The starting design is an antibody Fv modelled against the KEOPS complex Pcc1-like subunit of a Thermoproteota archaeon, lying across a helical patch and a neighboring strand. All structures and binding effects here are computed predictions, not experimental findings.

Target sequence: MEVTLSITIRIEGERSLIERIRNALLPDFISTILDDNVEIRGRKAVWKINLAAETISRLRAITNSMLRAISLALEIENILEGMEKDLNNKLNK

Starting design: VH: QVQLVQSGAEVKKPGSSVKVSCKASGGSFSMSRLIWVRQAPGQGLEWMGRITVLFDTTNYAQKFQGRVTITADKSTTTAYMELSSLRSEDTAVYYCARSRLGKFMRALGDWGQGTLVTVSS VL: DIQMTQSPSTLSASVGDRVTITCRASQSVLNFLAWYQQKPGKAPKLLIYKASSLQSGVPSRFSGSGSGTEFTLTISSLQPDDFATYYCQQAYYTPYTFGQGTKLEIK

Here is the predicted structure of the unmutated complex.
Amino acid sequence: MEVTLSITIRIEGERSLIERIRNALLPDFISTILDDNVEIRGRKAVWKINLAAETISRLRAITNSMLRAISLALEIENILEGMEKDLNNKLNK
Amino acid sequence: QVQLVQSGAEVKKPGSSVKVSCKASGGSFSMSRLIWVRQAPGQGLEWMGRITVLFDTTNYAQKFQGRVTITADKSTTTAYMELSSLRSEDTAVYYCARSRLGKFMRALGDWGQGTLVTVSS
Amino acid sequence: DIQMTQSPSTLSASVGDRVTITCRASQSVLNFLAWYQQKPGKAPKLLIYKASSLQSGVPSRFSGSGSGTEFTLTISSLQPDDFATYYCQQAYYTPYTFGQGTKLEIK
Repeated sequence: MEVTLSITIRIEGERSLIERIRNALLPDFISTILDDNVEIRGRKAVWKINLAAETISRLRAITNSMLRAISLALEIENILEGMEKDLNNKLNK
Repeated sequence: QVQLVQSGAEVKKPGSSVKVSCKASGGSFSMSRLIWVRQAPGQGLEWMGRITVLFDTTNYAQKFQGRVTITADKSTTTAYMELSSLRSEDTAVYYCARSRLGKFMRALGDWGQGTLVTVSS
Repeated sequence: DIQMTQSPSTLSASVGDRVTITCRASQSVLNFLAWYQQKPGKAPKLLIYKASSLQSGVPSRFSGSGSGTEFTLTISSLQPDDFATYYCQQAYYTPYTFGQGTKLEIK
């Protein structure tokens, strides 16, 4: 039996955040990502990532790898936002 | 080797619609991204939109949003582009092109022969 | 939209010359950049993808370089078959825009 298994990961947020995350991830995952699209909605954006494989084991592996990379990118962005807040507080005092 | 054969030239009146077909043969149609690009006389190439066959997803350039519809029929391995509310500025050669999913960084490796659409009263 | 600007718009050269065409993006497109050749009355033909990878069947006198916002297409020794119009295209962010074209003419 021949099947294609696929998932779509949808990430919505501030346009600049979405663009930074995509810029960080896309070069490393371009062979794994079968398709992606960014829809701009003013200050917001939606990044849709399409993955597919012919086995559930393969799909799970590439999906987990992608989710881990996204999680790391978001964690880094959260750390940087905290550092920027600390700096701005010092400059305003 | 993927071959793309487009429907023939059309003459249309302003305000009407045109639907251009693009028959693909060879390769895997489901692993194809089909793109429509147009070229006005003496002008450059203009990206209009695409369909990703496997996921049945579309993306259109904002300039054409609301006037263009791109579809694909897996049973006939044919993509279609329909452009409505035609104006004289829509006179151009319309190309379909293909990129394979997961390869070539979305570059357009296969091109149809082009379809001239002339919009005149 | 990402604007792609080519220079020069027209280039006159002789057979055997080394020619260089430049493409600039209004923002970084990483290496998602392709080059196409188009002859009058014909569909474009892919030459280079991924900024520097040569498409199968394309002569090795063609090469591409660059990343980010600045890219070049080079023809090391111009042949009669190379007189055509050349387009760059970014494939990073939709719409996947083309440059305005560079017409390469016989001097």

Numbering is sequential along each chain. Binder residues are labelled heavy or light, and unlabelled residues belong to the target. The heavy chain covers the strand: heavy M31, F55 and L101 pack on target L34, while heavy R33, R50 and R106 form salt bridges with target D35 or D36. On the helical side, light L30, F32 and Y92 rest against target N23, L26, P27 and I30.

For the variant with heavy R50H, heavy G102W and light L30I, predicted affinity reads down. Heavy W102 adds packing on target L34, but heavy H50 loses the salt bridge to D35 and the hydrogen bond to the D36 backbone. Light I30 also slips off N23 and only grazes P27. These losses may outweigh the added packing.

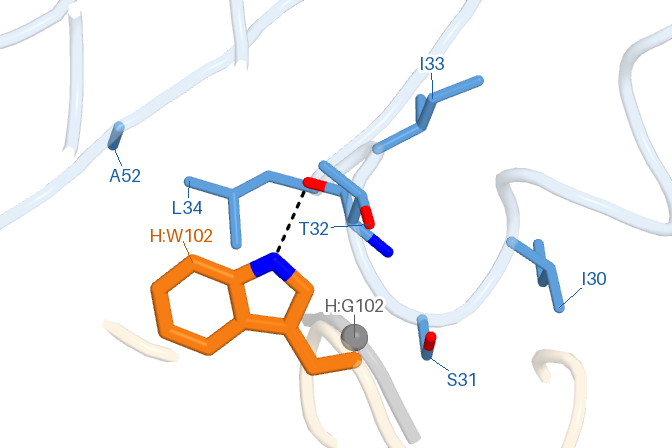
Heavy G102W beside target S31 and L34, with the old side chain gray, the new one orange and target residues blue. Dashes in these pictures mark polar contacts in a single prediction; a bond that most other predictions lack is treated as absent in the text.

Taken on its own, heavy M31L appears to strongly disfavor predicted binding. The methionine packs on target L34, whereas the leucine variant cannot be placed reliably, leaving no contacts to explain the drop.

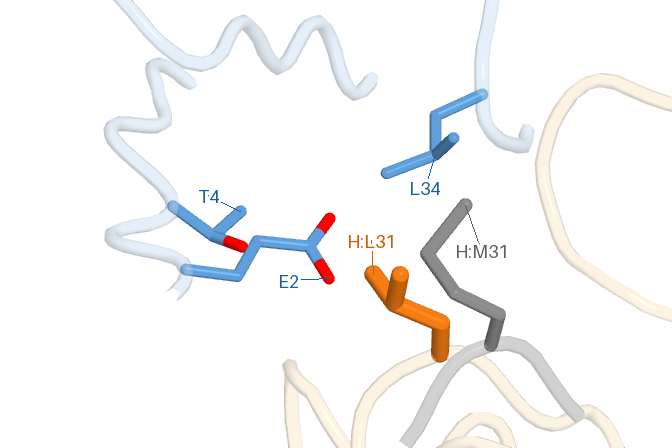
Heavy M31L near target E2, T4 and L34.

With heavy R33Q, predicted affinity rises. Arginine bonds to the target L34 backbone and pairs with D35, while glutamine only brushes them, and heavy R50 loses its salt bridge too. However, heavy T52 and L54 gain packing on L34, and heavy M31 reaches A52. The shorter side chain may let these loops settle closer. This variant becomes the running best.

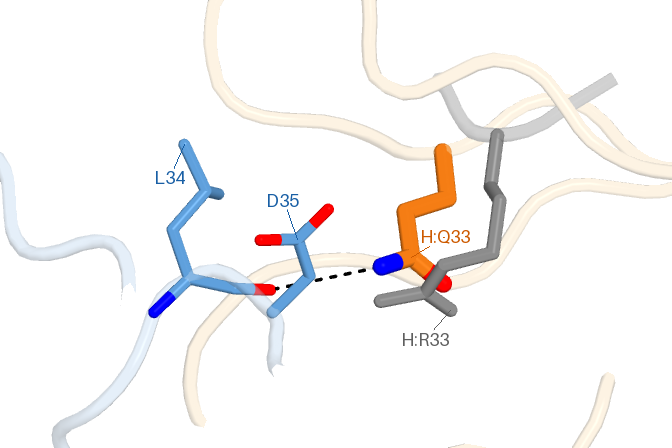
Heavy R33Q beside target L34 and D35.

Combining heavy M31L, S99I and M105G pushes predicted binding upward. Heavy L31 sits loosely by the target, heavy position 99 makes no lasting contact before or after, and heavy G105 gives up packing on I30. Light Y92 shifts its packing from L26 to N23. The contacts do not explain the gain, but heavy M31L evidently fares differently in new company. All three mutations carry forward.

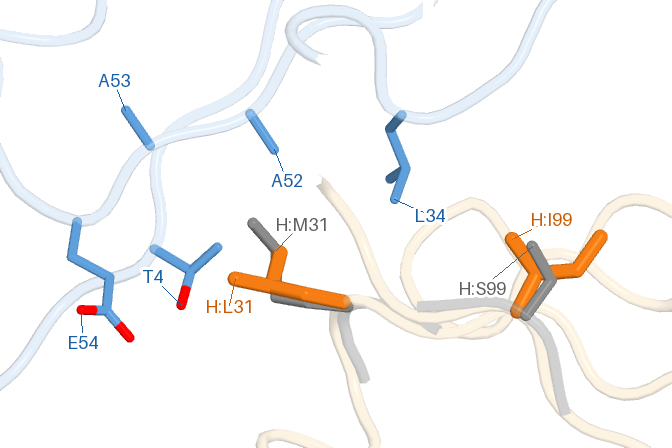
Heavy M31L and S99I, with target T4, L34, A52 and E54.

For heavy N59R with light L30V and Y93W, predicted affinity reads sharply down. Heavy R59 and light W93 still pack, but lose the hydrogen bonds to target N37 and E19, respectively. The shorter light V30 hardly reaches N23 and P27, and light Y92 loses its bond to N23. Several weakened contacts probably add up, and the running best stands.

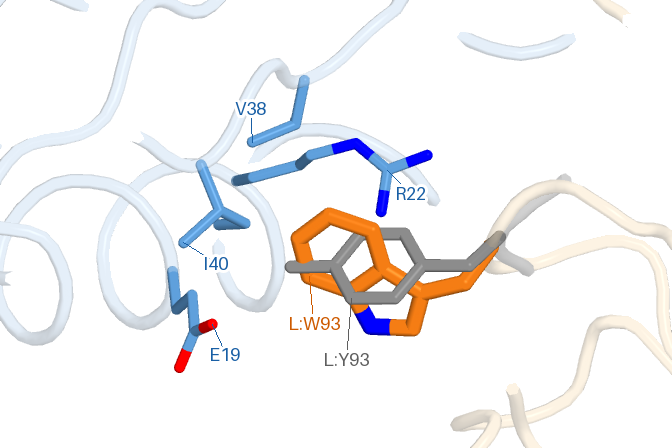
Light Y93W among target E19, R22, V38 and I40.

Taken together, heavy T52V with light F32L and Y93N appears to favor predicted binding. Heavy V52 keeps packing on target L34 and D35 without threonine's hydrogen bond. Light L32 retains L26 and I30, and light N93 bonds to R22 where tyrosine bonded to E19. Elsewhere, heavy R50 regains its D35 salt bridge and heavy S28 and L31 engage E54, though bonds to N37 and the D36 backbone disappear. The benefit may come from this overall reseating, and the trio joins the running best.

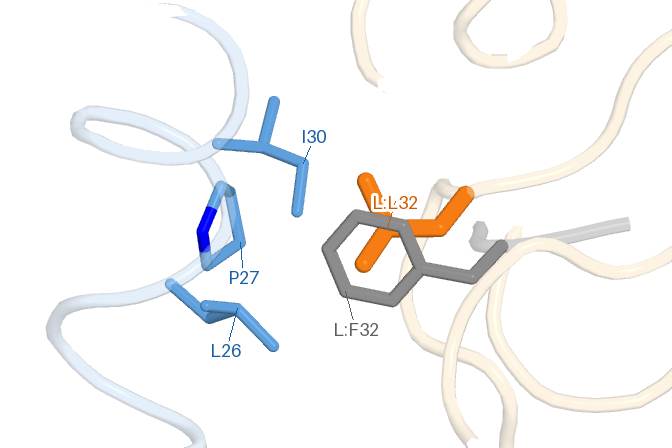
Light F32L against target L26, P27 and I30.

With light Y92W, predicted affinity falls. Tryptophan keeps the backbone bond to target R22 and extends its packing to P27, but loses tyrosine's other hydrogen bonds to R22 and N23. Light L30 also comes off L26, suggesting that the larger ring disturbs the local fit.

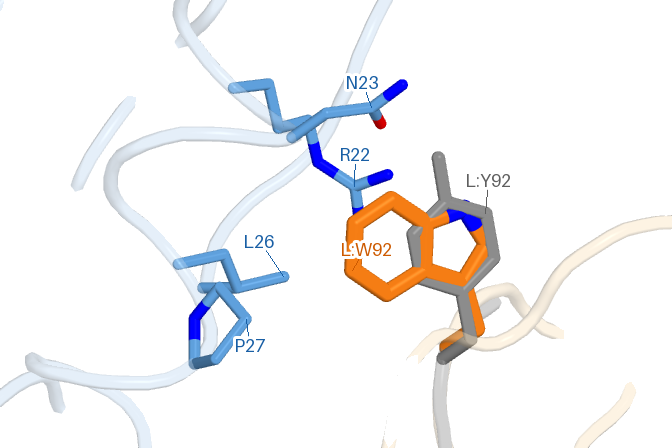
Light Y92W beside target R22, N23, L26 and P27.

The combination of heavy S28D, G102H and R106Y pushes predicted binding downward. Heavy D28 replaces a hydrogen bond to target E54 with a nearby like charge. Heavy Y106 removes a like charge near R22, but trades the D36 salt bridge for hydrogen bonds. Although heavy H102 adds contacts with S31, T32 and R58, poorer pairing with the acidic residues may cost more.

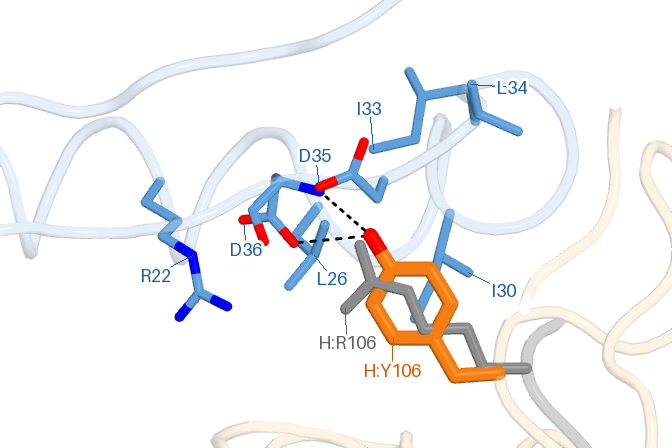
Heavy R106Y near target R22, I30, D35 and D36.

For heavy R50K, F55Q and L101V, predicted affinity reads about level. Heavy K50 preserves the salt bridge to target D35, heavy Q55 gives up S6 but bonds to N50, and heavy V101 moves from T32 and I33 to L34. These look like even exchanges, and none is kept.

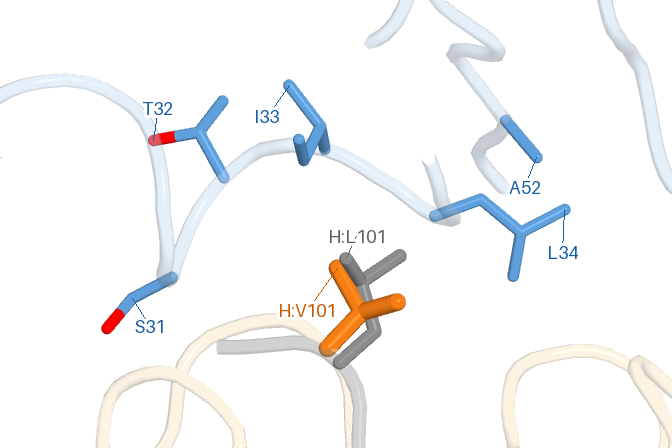
Heavy L101V beside target T32, I33 and L34.

By itself, heavy Q33V appears to strongly disfavor predicted binding. In the running best, the glutamine now hydrogen-bonds to the target L34 backbone. Valine is too short and nonpolar to do so and scarcely reaches that residue, which likely contributes to the loss.

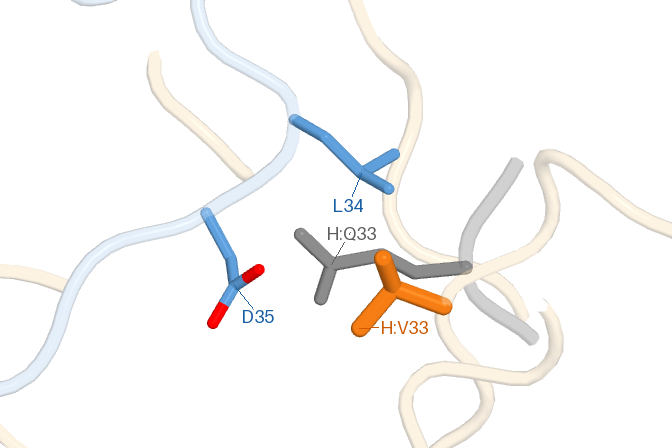
Heavy Q33V beside target L34 and D35.

With heavy Q33Y, V52R and F55L, predicted affinity falls steeply. Heavy Y33 keeps the bond to the target L34 backbone, and both it and heavy R52 make polar contacts with D35. Yet heavy R52 no longer packs on L34, and heavy L55 loses S6 and N50. Two bulkier residues may crowd the strand, so extra polar contacts are no guarantee of improvement.

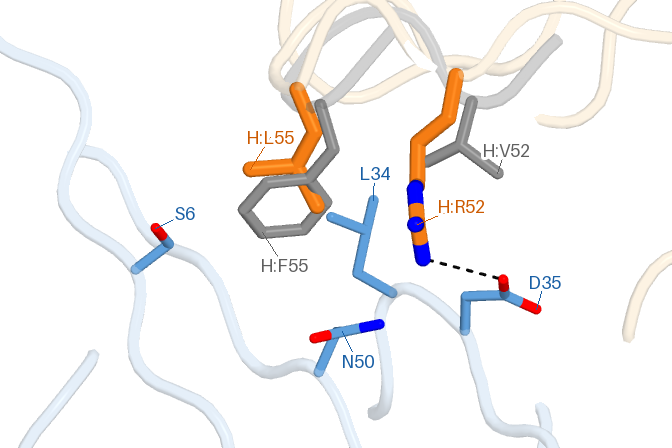
Heavy F55L and V52R with target S6, L34, D35 and N50.

Heavy F55Y moves predicted binding essentially nowhere. The ring still packs on target L34 and N50, so losing S6 seems to matter little. The running best keeps phenylalanine.

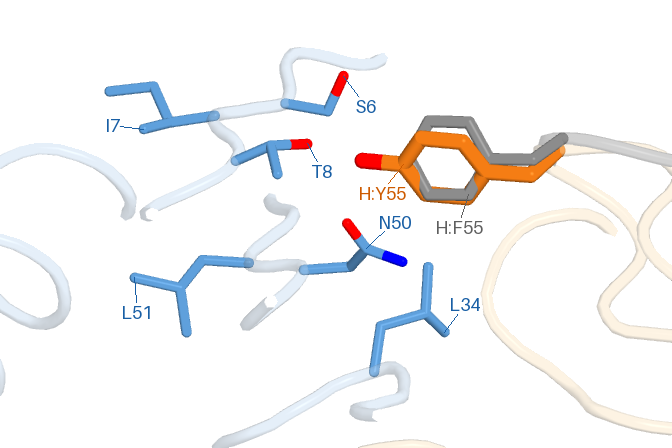
Heavy F55Y near target S6, L34 and N50.

For heavy Q33R and F104L with light Y92Q, predicted affinity reads roughly flat. Heavy R33 maintains the bond to the target L34 backbone, and heavy position 104 has little contact to lose. Light Q92 still bonds to R22 but sheds tyrosine's packing and its bond to N23. Arginine's added packing on L34 might compensate, though the effects cannot be separated. Nothing carries forward.

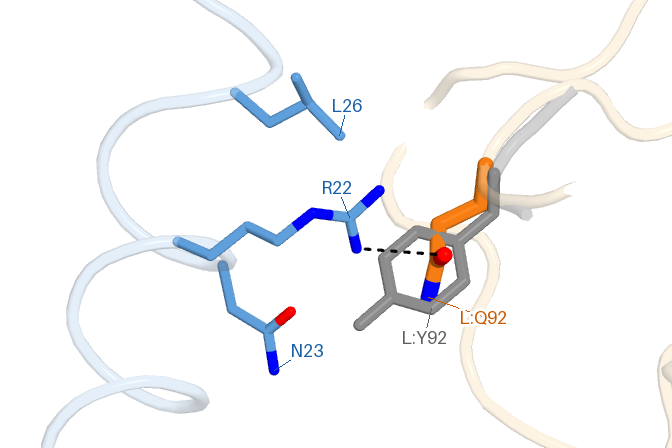
Light Y92Q beside target R22, N23 and L26.

Taken alone, light Q55A appears neutral for predicted binding and is not retained. Neither side chain makes lasting contact with the target, which fits the result.

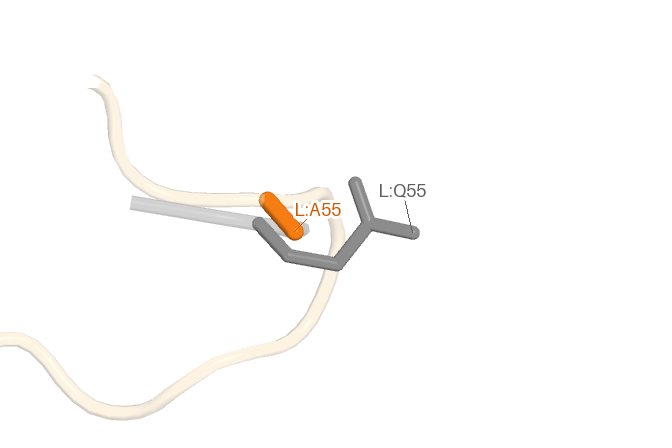
Light Q55A, with no target residue close enough to be drawn.

With heavy Q33I, L54P and G102L, predicted affinity falls. Heavy I33 packs on target L34 but cannot hydrogen-bond to its backbone, and heavy P54 loses T4. Heavy L102 packs on S31, while the backbone bonds from heavy positions 102 and 105 to that residue vanish. Greasy contact seems a poor substitute for these bonds.

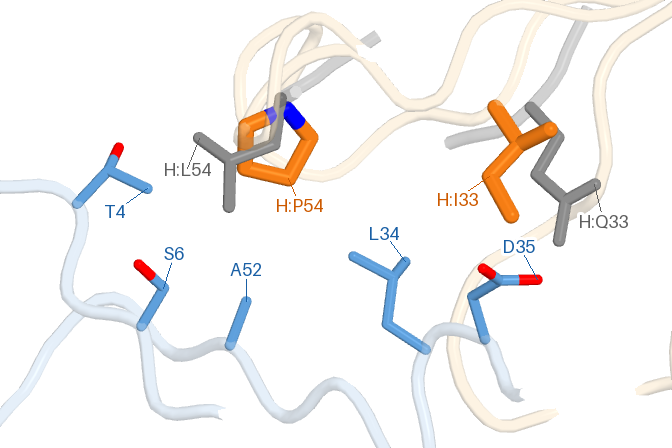
Heavy L54P and Q33I with target T4, L34 and D35.

Introducing heavy F55H and F104Y with light Y92K leaves predicted binding about where it was. Heavy H55 packs only on target N50, and heavy Y104 skims S31 as phenylalanine did. Light K92 loses packing and brings a like charge near R22, yet keeps the backbone bond to R22 and a bond to N23. The contacts do not show why the losses cost so little.

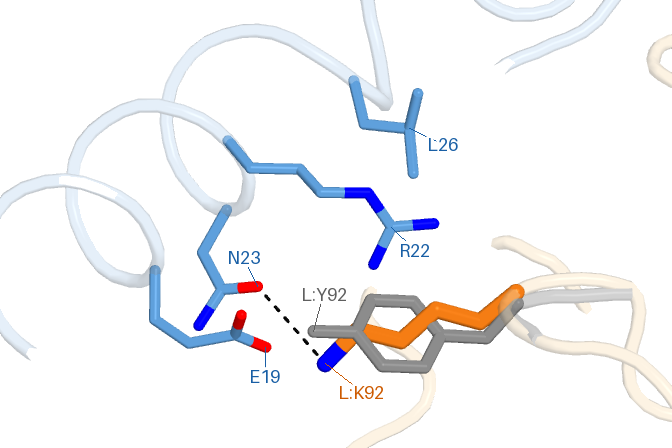
Light Y92K near target E19, R22, N23 and L26.

The best design overall therefore carries heavy M31L, R33Q, T52V, S99I and M105G with light F32L and Y93N. Its interface is modelled with confidence, and its predicted binding is far better than that of the start.

Final design: VH: QVQLVQSGAEVKKPGSSVKVSCKASGGSFSLSQLIWVRQAPGQGLEWMGRIVVLFDTTNYAQKFQGRVTITADKSTTTAYMELSSLRSEDTAVYYCARIRLGKFGRALGDWGQGTLVTVSS VL: DIQMTQSPSTLSASVGDRVTITCRASQSVLNLLAWYQQKPGKAPKLLIYKASSLQSGVPSRFSGSGSGTEFTLTISSLQPDDFATYYCQQAYNTPYTFGQGTKLEIK

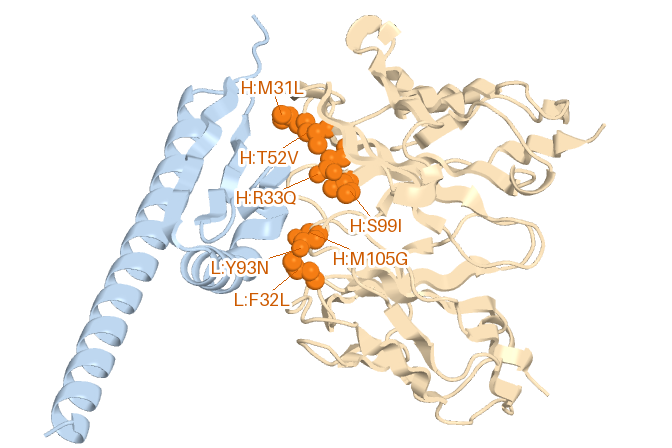
The final complex, with the target pale blue, the binder pale orange and side chains that differ from the start as orange spheres.

On the target's strand, the predictions favor a heavy position 33 that can hydrogen-bond to the L34 backbone, with glutamine the best supported choice. They favor nonpolar packing on L34 from heavy V52 and L54, while heavy position 55 tolerates phenylalanine or tyrosine. Positive side chains at heavy 50 and 106 suit target D35 and D36, and glycines at heavy 102 and 105 let the loop backbone bond to S31.

On the helix, they favor leucines at light 30 and 32 over target L26, P27 and I30, with light Y92 and N93 bonding to R22. They argue against valine at heavy 33 and tryptophan at light 92. Less certainly, since these mutations appear only in combinations, they discourage an acid facing target E54, bulky residues at heavy 33 and 52 together, and large side chains at heavy 102.